# Shaping a minibinder for a bacterial HIRAN domain-containing protein

The target is a HIRAN domain-containing protein from bacteria.

Target sequence: MNDLTKVNKNKLIDVLHRGGSNIDIPRPFEREIFLFDTYVAGTTHIENMEEIKNTLYRGKKLLFFREPNNEFDSKAIKIQTETDEKIGYVPKQDNLIFSRLMDAGKILFGRIVQIEFKGKWTKIKIKIFLHEV

Starting binder sequence: MIELTEEQRMLIRAIAQAIDEAEDENLSEEDRKHATTQARVLFNLLKAVFGGDEGDREMGEYLLEEGIPAEGLVNLAAANGDEKFAELIRKLAQ

The two are predicted to dock like this:
């Protein structure tokens, strides 16, 4: 049985696979495509940040979750630790392309590259990656 | 010139549009920032599609053929920390 609708694959996914990804061989590591470097916005609004910041370190993986019902920004992307601790958001000035990618079904995540403590502010620099399967 | 897939052509056109918008003084600062971020993200996606050093040359040739100014491509590559690609564009544009 041939389903002709199969020829209408997601073009972006197909392009990503051709961009040097090799799916036919199992690997010990997940493939990560670097997209952008930015910072975590809104860290000053996190009540328990003092406890959370002791668990943050360079290279730590961060999870992204869309908040399409966010009353301040329908493009909002929440950033959490793997233990479900909210640490902030992808900056509003950066989030349009990422929200579009995530709404199209792409899996994005972050990794911490630098942490600075400036008095009561915690500045967290991150890289954003695409998880390619 | 090598034939591009439809998806490669779409990415190249999208980068060209994003670079134009990032430098368009008639757009708001917010729109220019979104365009700048978009250009950087699309650049990294396109690099993944072309792959390797041979792919970089092919990618650069197609981007220049699309009409993207060499300075814009150099700046975009540098913004992504890809000085090797920036130098490649300078050579191709000579």
């Amino acid at each position: 049985m041939n389903d002709l609708t199969k020829v209408n694959k997601n073009k972006l996914i197909d392009v990503l696979h051709r961009g040097g990804s090799n799916i036919d061989i199992p690997r010990p590591f997940e493939r990560e495509i670097f997209l952008f470097d930015t910072y975590v916005a809104g860290t000053t609004h996190i009540e328990n940040m003092e406890e959370i910041k002791n668990t943050l370190y360079r290279g730590k993986k961060l999870l992204f979750f869309r908040e399409p019902n966010n009353e301040f920004d329908s493009k909002a992307i929440k950033i959490q630790t793997e233990t479900d601790e909210k640490i902030g958001y992808v900056p509003k000035q950066d989030n349009l392309i990422f929200s579009r990618l995530m709404d199209a079904g792409k899996i994005l995540f972050g990794r911490i590259v630098q942490i600075e403590f400036k008095g009561k502010w915690t500045k967290i620099k991150i890289k954003i990656f695409l998880h390619e399967v | 010139m090598i034939e591009l897939t439809e998806e490669q052509r779409m990415l190249i056109r999208a980068i060209a549009q994003a670079i134009d918008e990032a430098e368009d003084e008639n757009l708001s600062e917010e729109d220019r920032k979104h365009a700048t971020t978009q250009a950087r993200v699309l650049f990294n996606l396109l690099k993944a599609v072309f792959g390797g050093d041979e792919g970089d040359r092919e990618m650069g040739e197609y981007l220049l053929e699309e009409g993207i100014p060499a300075e814009g491509l150099v700046n975009l590559a540098a913004a992504n920390g890809d000085e090797k690609f920036a130098e490649l564009i300078r050579k191709l544009a000579q």

All structures and binding outcomes here are predictions from modelled complexes, not measurements.

## Helix 2 positions 37 and 44

Is predicted binding lower or higher after the binder mutation T37Q?

Much lower. T37, on helix 2, rests against target F36 and D94 and hydrogen bonds to D94. With glutamine, the binder cannot be placed reliably, which suggests that the longer side chain does not fit where the compact threonine does.

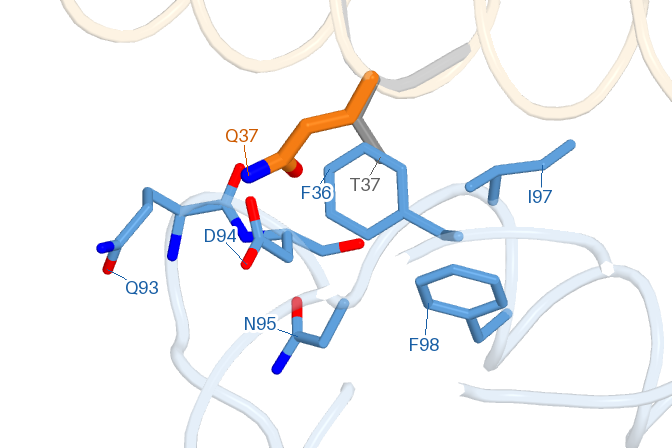
T37Q overlaid on the earlier pose near target F36 and D94, with the old side chain gray, the new one orange and target residues blue. Here and below, any dashes link polar atoms that lie close in one sampled model; the text follows the consensus of the predictions, so the two can differ.

Is the N44L mutant expected to bind less or more avidly than the best design so far?

Far less avidly. Binder N44 touches target F34 and hydrogen bonds to the backbone of target L35. Leucine is similar in size but cannot make that bond, which may be why the mutant has no dependable pose.

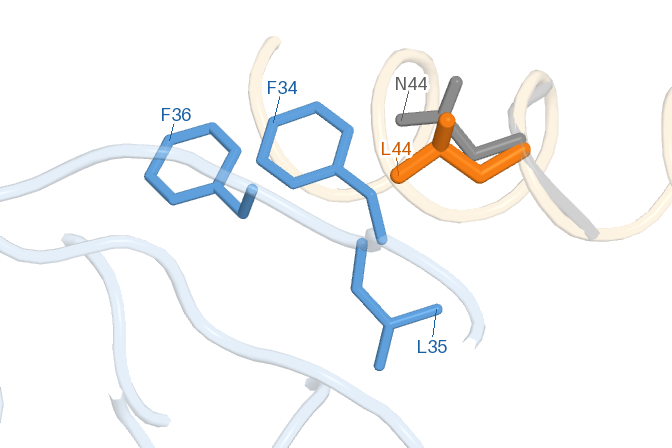
N44L overlaid on the earlier pose, beside target F34, L35 and F36.

## The amino-terminal region and the face of helix 2

Would Q8M be predicted to compromise the binder's hold on the target?

No, the hold probably stays the same. Neither glutamine nor methionine at this helix 1 position keeps a consistent contact with the target, although the binder shifts.

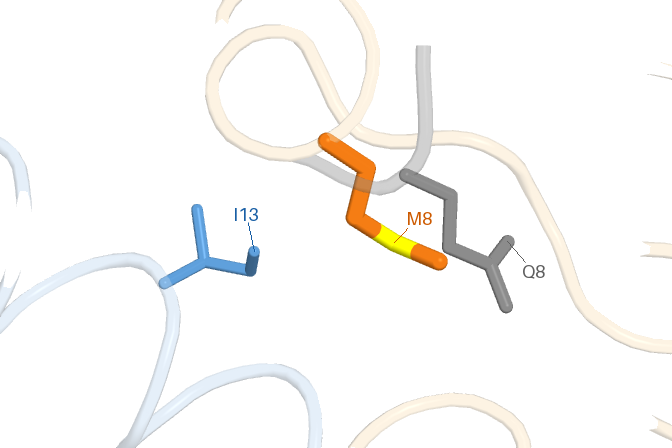
Q8M, shown with target I13.

Does R40E lower or raise the computed affinity?

It lowers it sharply. Both side chains at this helix 2 position lie against target F36, but the pose moves. The mutation turns a positive charge negative near target D37, so repulsion is a plausible cause.

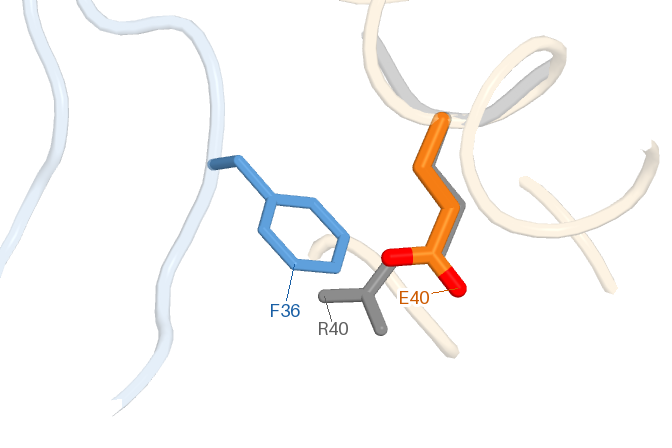
R40E beside target F36, with the old binder overlaid on the new pose.

Compared with the best design so far, how avidly is the N44D mutant predicted to bind?

Much less avidly, and no trustworthy pose emerges. Aspartate keeps the shape of asparagine but lacks its hydrogen bond donor. The backbone of target L35 probably needs that donor, and a charge would also be costly to bury.

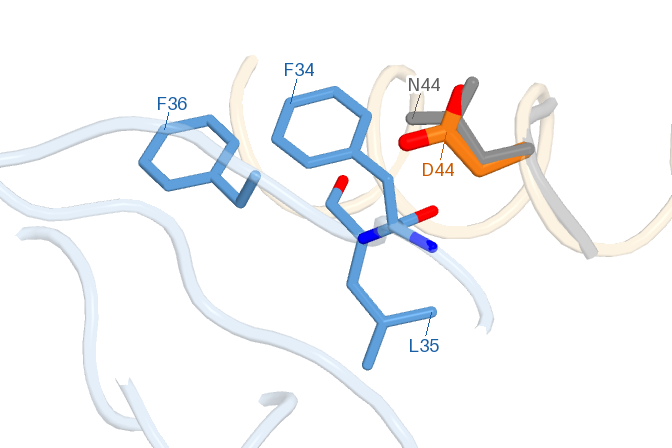
N44D superimposed on the earlier pose, near target F34, L35 and F36.

Is T5W likely to loosen the modelled grip?

No, it stays about the same. Binder position 5 lies in a loop, where neither threonine nor the much larger tryptophan engages the target steadily.

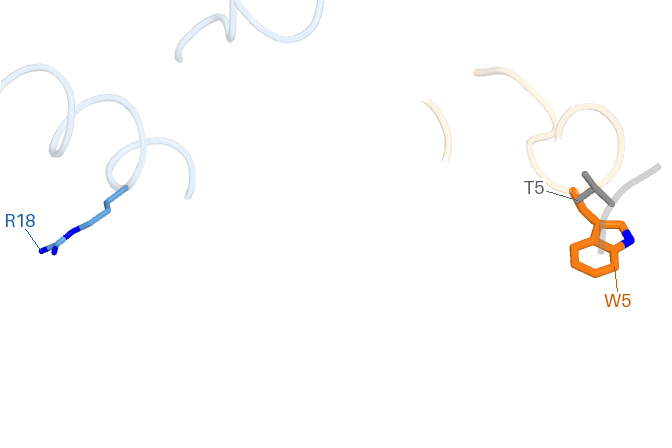
T5W, shown with target R18.

Is predicted binding weaker or stronger after E7Q?

Neither; it is essentially unchanged. E7, on helix 1, has no lasting target contact, whereas glutamine hydrogen bonds to the backbone of target N22 and D24 and touches I23. The binder also shifts, and its M10 meets target V15. These added contacts bring no evident gain, and the mutation is not kept.

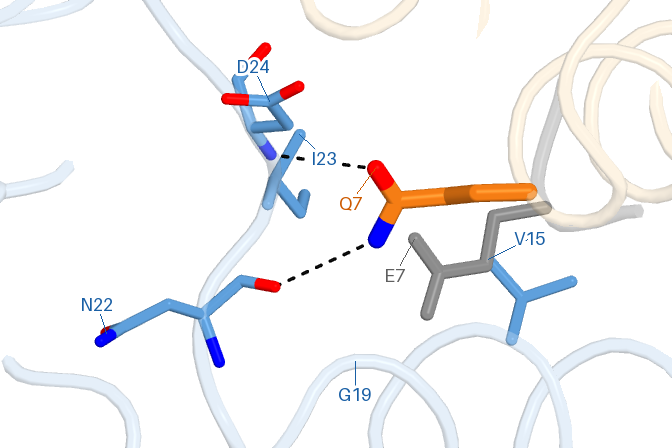
E7Q near target V15, N22, I23 and D24, with the old binder overlaid on the new pose.

Should the N44I mutant be expected to bind less or more avidly?

Far less avidly, with no reliable placement on the target. Like leucine and aspartate, isoleucine has no side-chain donor for the backbone of target L35. Together, these mutants point to the asparagine amide as the feature that matters.

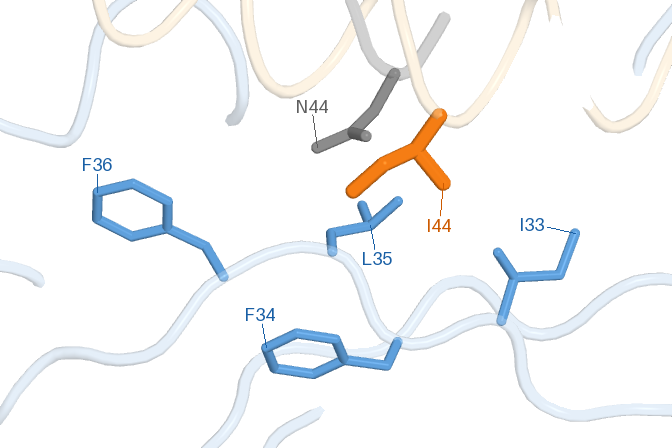
N44I among target I33, F34, L35 and F36.

## Along helix 2

Would A48G compromise the predicted hold?

Yes, it weakens it. Binder A48 sits against target I33. Glycine gives up that contact and makes a backbone hydrogen bond to target R31, while binder T37 loses its bond to target D94. The missing methyl group and glycine's tendency to loosen helices may both contribute.

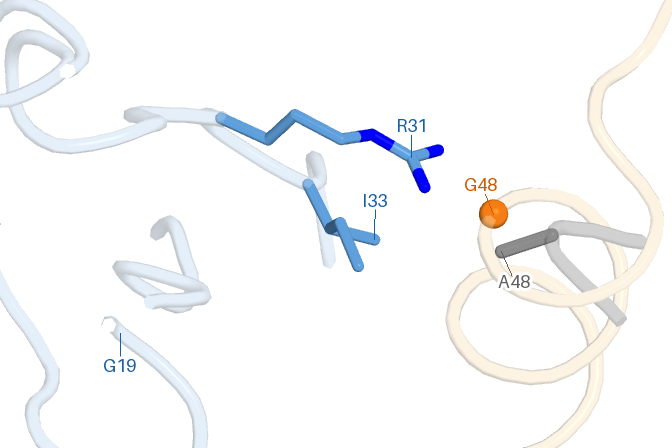
A48G with target G19, R31 and I33.

Does modelled binding fall or rise with A48L?

It falls steeply, and the binder's position becomes uncertain. Leucine is presumably too bulky for the space beside target I33. Taken with the glycine mutant, this suggests a site suited to a methyl group.

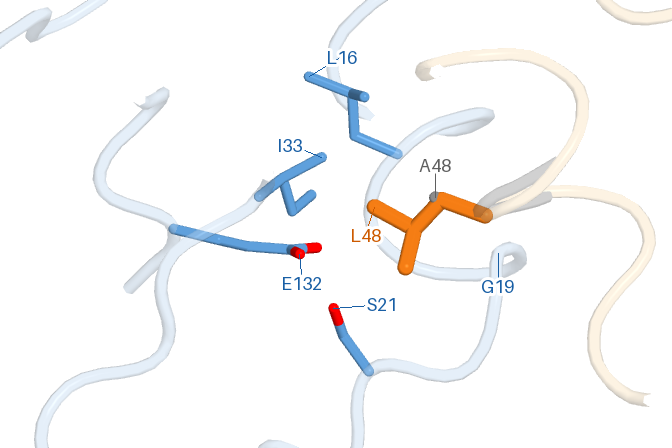
A48L overlaid on the earlier pose, near target L16, G19 and I33.

Is the R40L mutant predicted to bind less or more avidly than the best design so far?

Less avidly. Leucine still leans on target F36, in a shifted pose. Nonpolar contact alone seems unable to replace arginine, which offers both a long aliphatic stem and a positive tip.

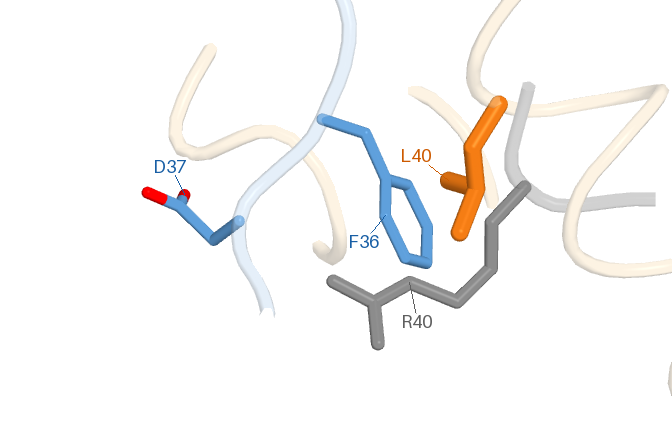
R40L beside target F36 and D37.

Is T37N expected to weaken the binder's grip?

Yes, greatly. Asparagine keeps the contact with target F36 and the hydrogen bond to D94, and adds a bond to the backbone of target Q93 as the pose moves. The contacts do not readily explain the drop, though threonine's small, branched shape may fit better than either amide tried here.

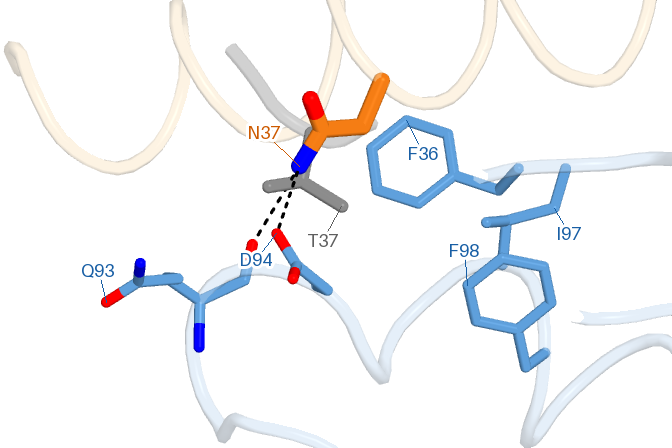
T37N among target F36, Q93, D94, I97 and F98.

## Helix 4

Is computed binding lower or higher after G72K?

Higher, and this mutant replaces the starting sequence as the best design so far. Neither residue at binder position 72 contacts the target consistently, so contacts do not account for the gain. Lysine favors helices more than glycine does and may steady helix 4.

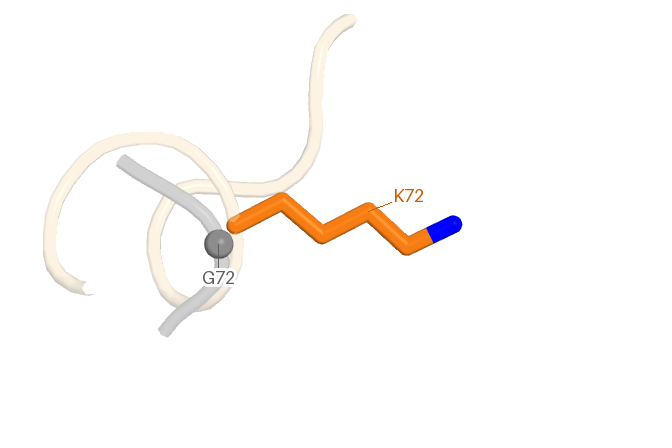
G72K, with no target residue close enough to be drawn.

## The middle of helix 2

With G72K in place, is the L42Y mutant expected to bind less or more avidly?

More avidly, and L42Y is carried forward. Binder L42 has no stable contact with the target, whereas tyrosine reaches target I97. Binder T37 also gains a contact with target F98. The larger aromatic side chain probably extends the coverage of this hydrophobic patch.

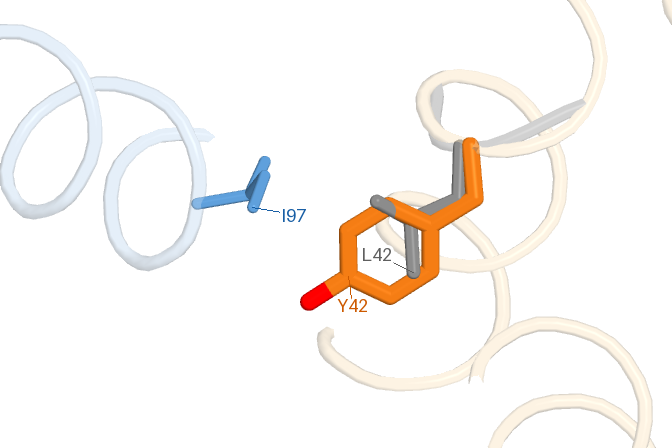
L42Y beside target I97.

Would R40I compromise the predicted hold of the L42Y/G72K design?

Yes, severely. In this design, binder R40 both lies on target F36 and forms a salt bridge with target D37. The mutant has no convincing pose. Isoleucine lacks the charge, as leucine does, and its branching near the backbone may suit the helix poorly.

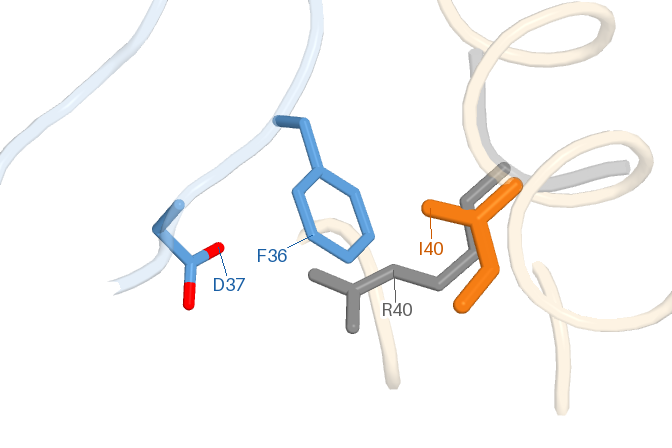
R40I overlaid on the earlier pose, beside target F36 and D37.

Does Q38E lower or raise predicted binding?

It raises it, and the mutation joins L42Y/G72K in the best design so far. Binder Q38 touches target I97. Glutamate keeps that contact, lies against target K9 and forms salt bridges with target K9 and R100, so complementary charge is a likely reason for the gain. On helix 1, binder E7 now meets target L16, and binder M10 meets target K11 and V15.

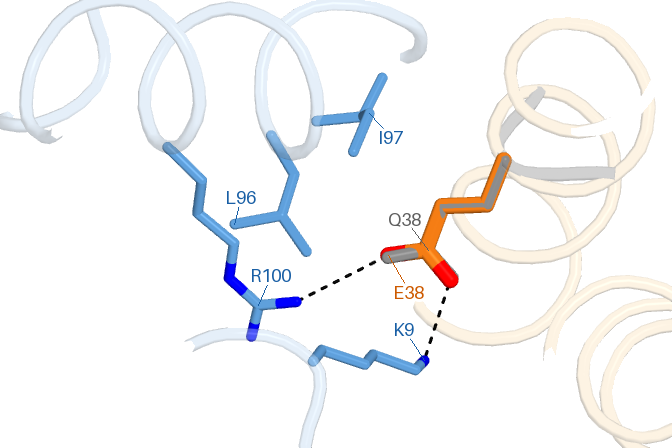
Q38E near target K9, I97 and R100, with the old binder overlaid on the new pose.

Is the R40K mutant modelled to bind less or more avidly than the best design so far?

About equally avidly, so arginine stays. Lysine keeps the contact with target F36 but loses the salt bridge to D37, while binder K33 gains one with target D94. That new pair may compensate, or a long, positive side chain may matter more than the particular bridge.

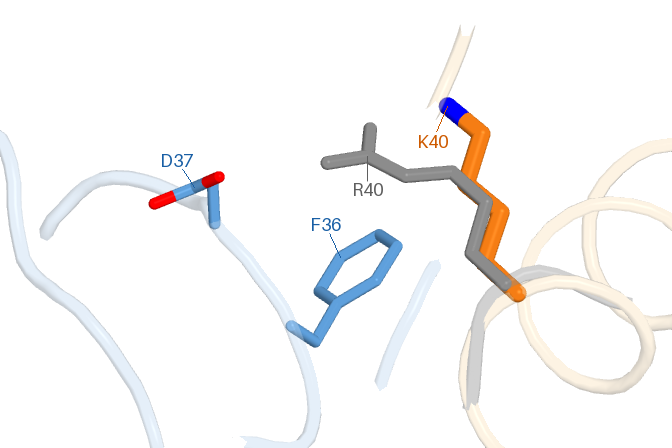
R40K beside target F36 and D37.

## The whole interface

The best design overall carries Q38E/L42Y/G72K and is predicted to bind far better than the starting binder.

Final sequence: MIELTEEQRMLIRAIAQAIDEAEDENLSEEDRKHATTEARVYFNLLKAVFGGDEGDREMGEYLLEEGIPAEKLVNLAAANGDEKFAELIRKLAQ

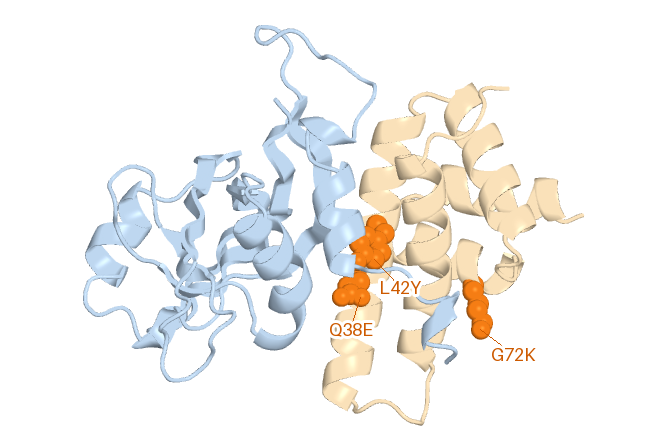
The final complex, with the target pale blue, the binder pale orange and the Q38E/L42Y/G72K side chains as orange spheres.

The predictions favor a binder whose helix 2 covers the target's strand residues I33 to D37 and its helical residues Q93 to F98. Nonpolar side chains occupy the centre: binder V41 meets target L35, F36, I97 and F98, and binder L45 meets target L35. Binder H34 hydrogen bonds to the backbone of target Q93. From helix 1, binder M10 and L11 cover the area around target L12, and binder E21 pairs with target K9. None of these binder positions is varied, so their roles rest on the modelled structure alone.

Among the binder positions that are varied, the predictions favor a compact threonine at 37, an acidic residue at 38 facing target K9 and R100, and arginine or lysine at 40. They also favor tyrosine at 42, asparagine at 44 for the target's backbone, alanine at 48 and, away from the interface, lysine over glycine at 72. They disfavor amides at 37, acidic or purely aliphatic residues at 40, loss of the hydrogen bond donor at 44, and either removing or enlarging the side chain at 48.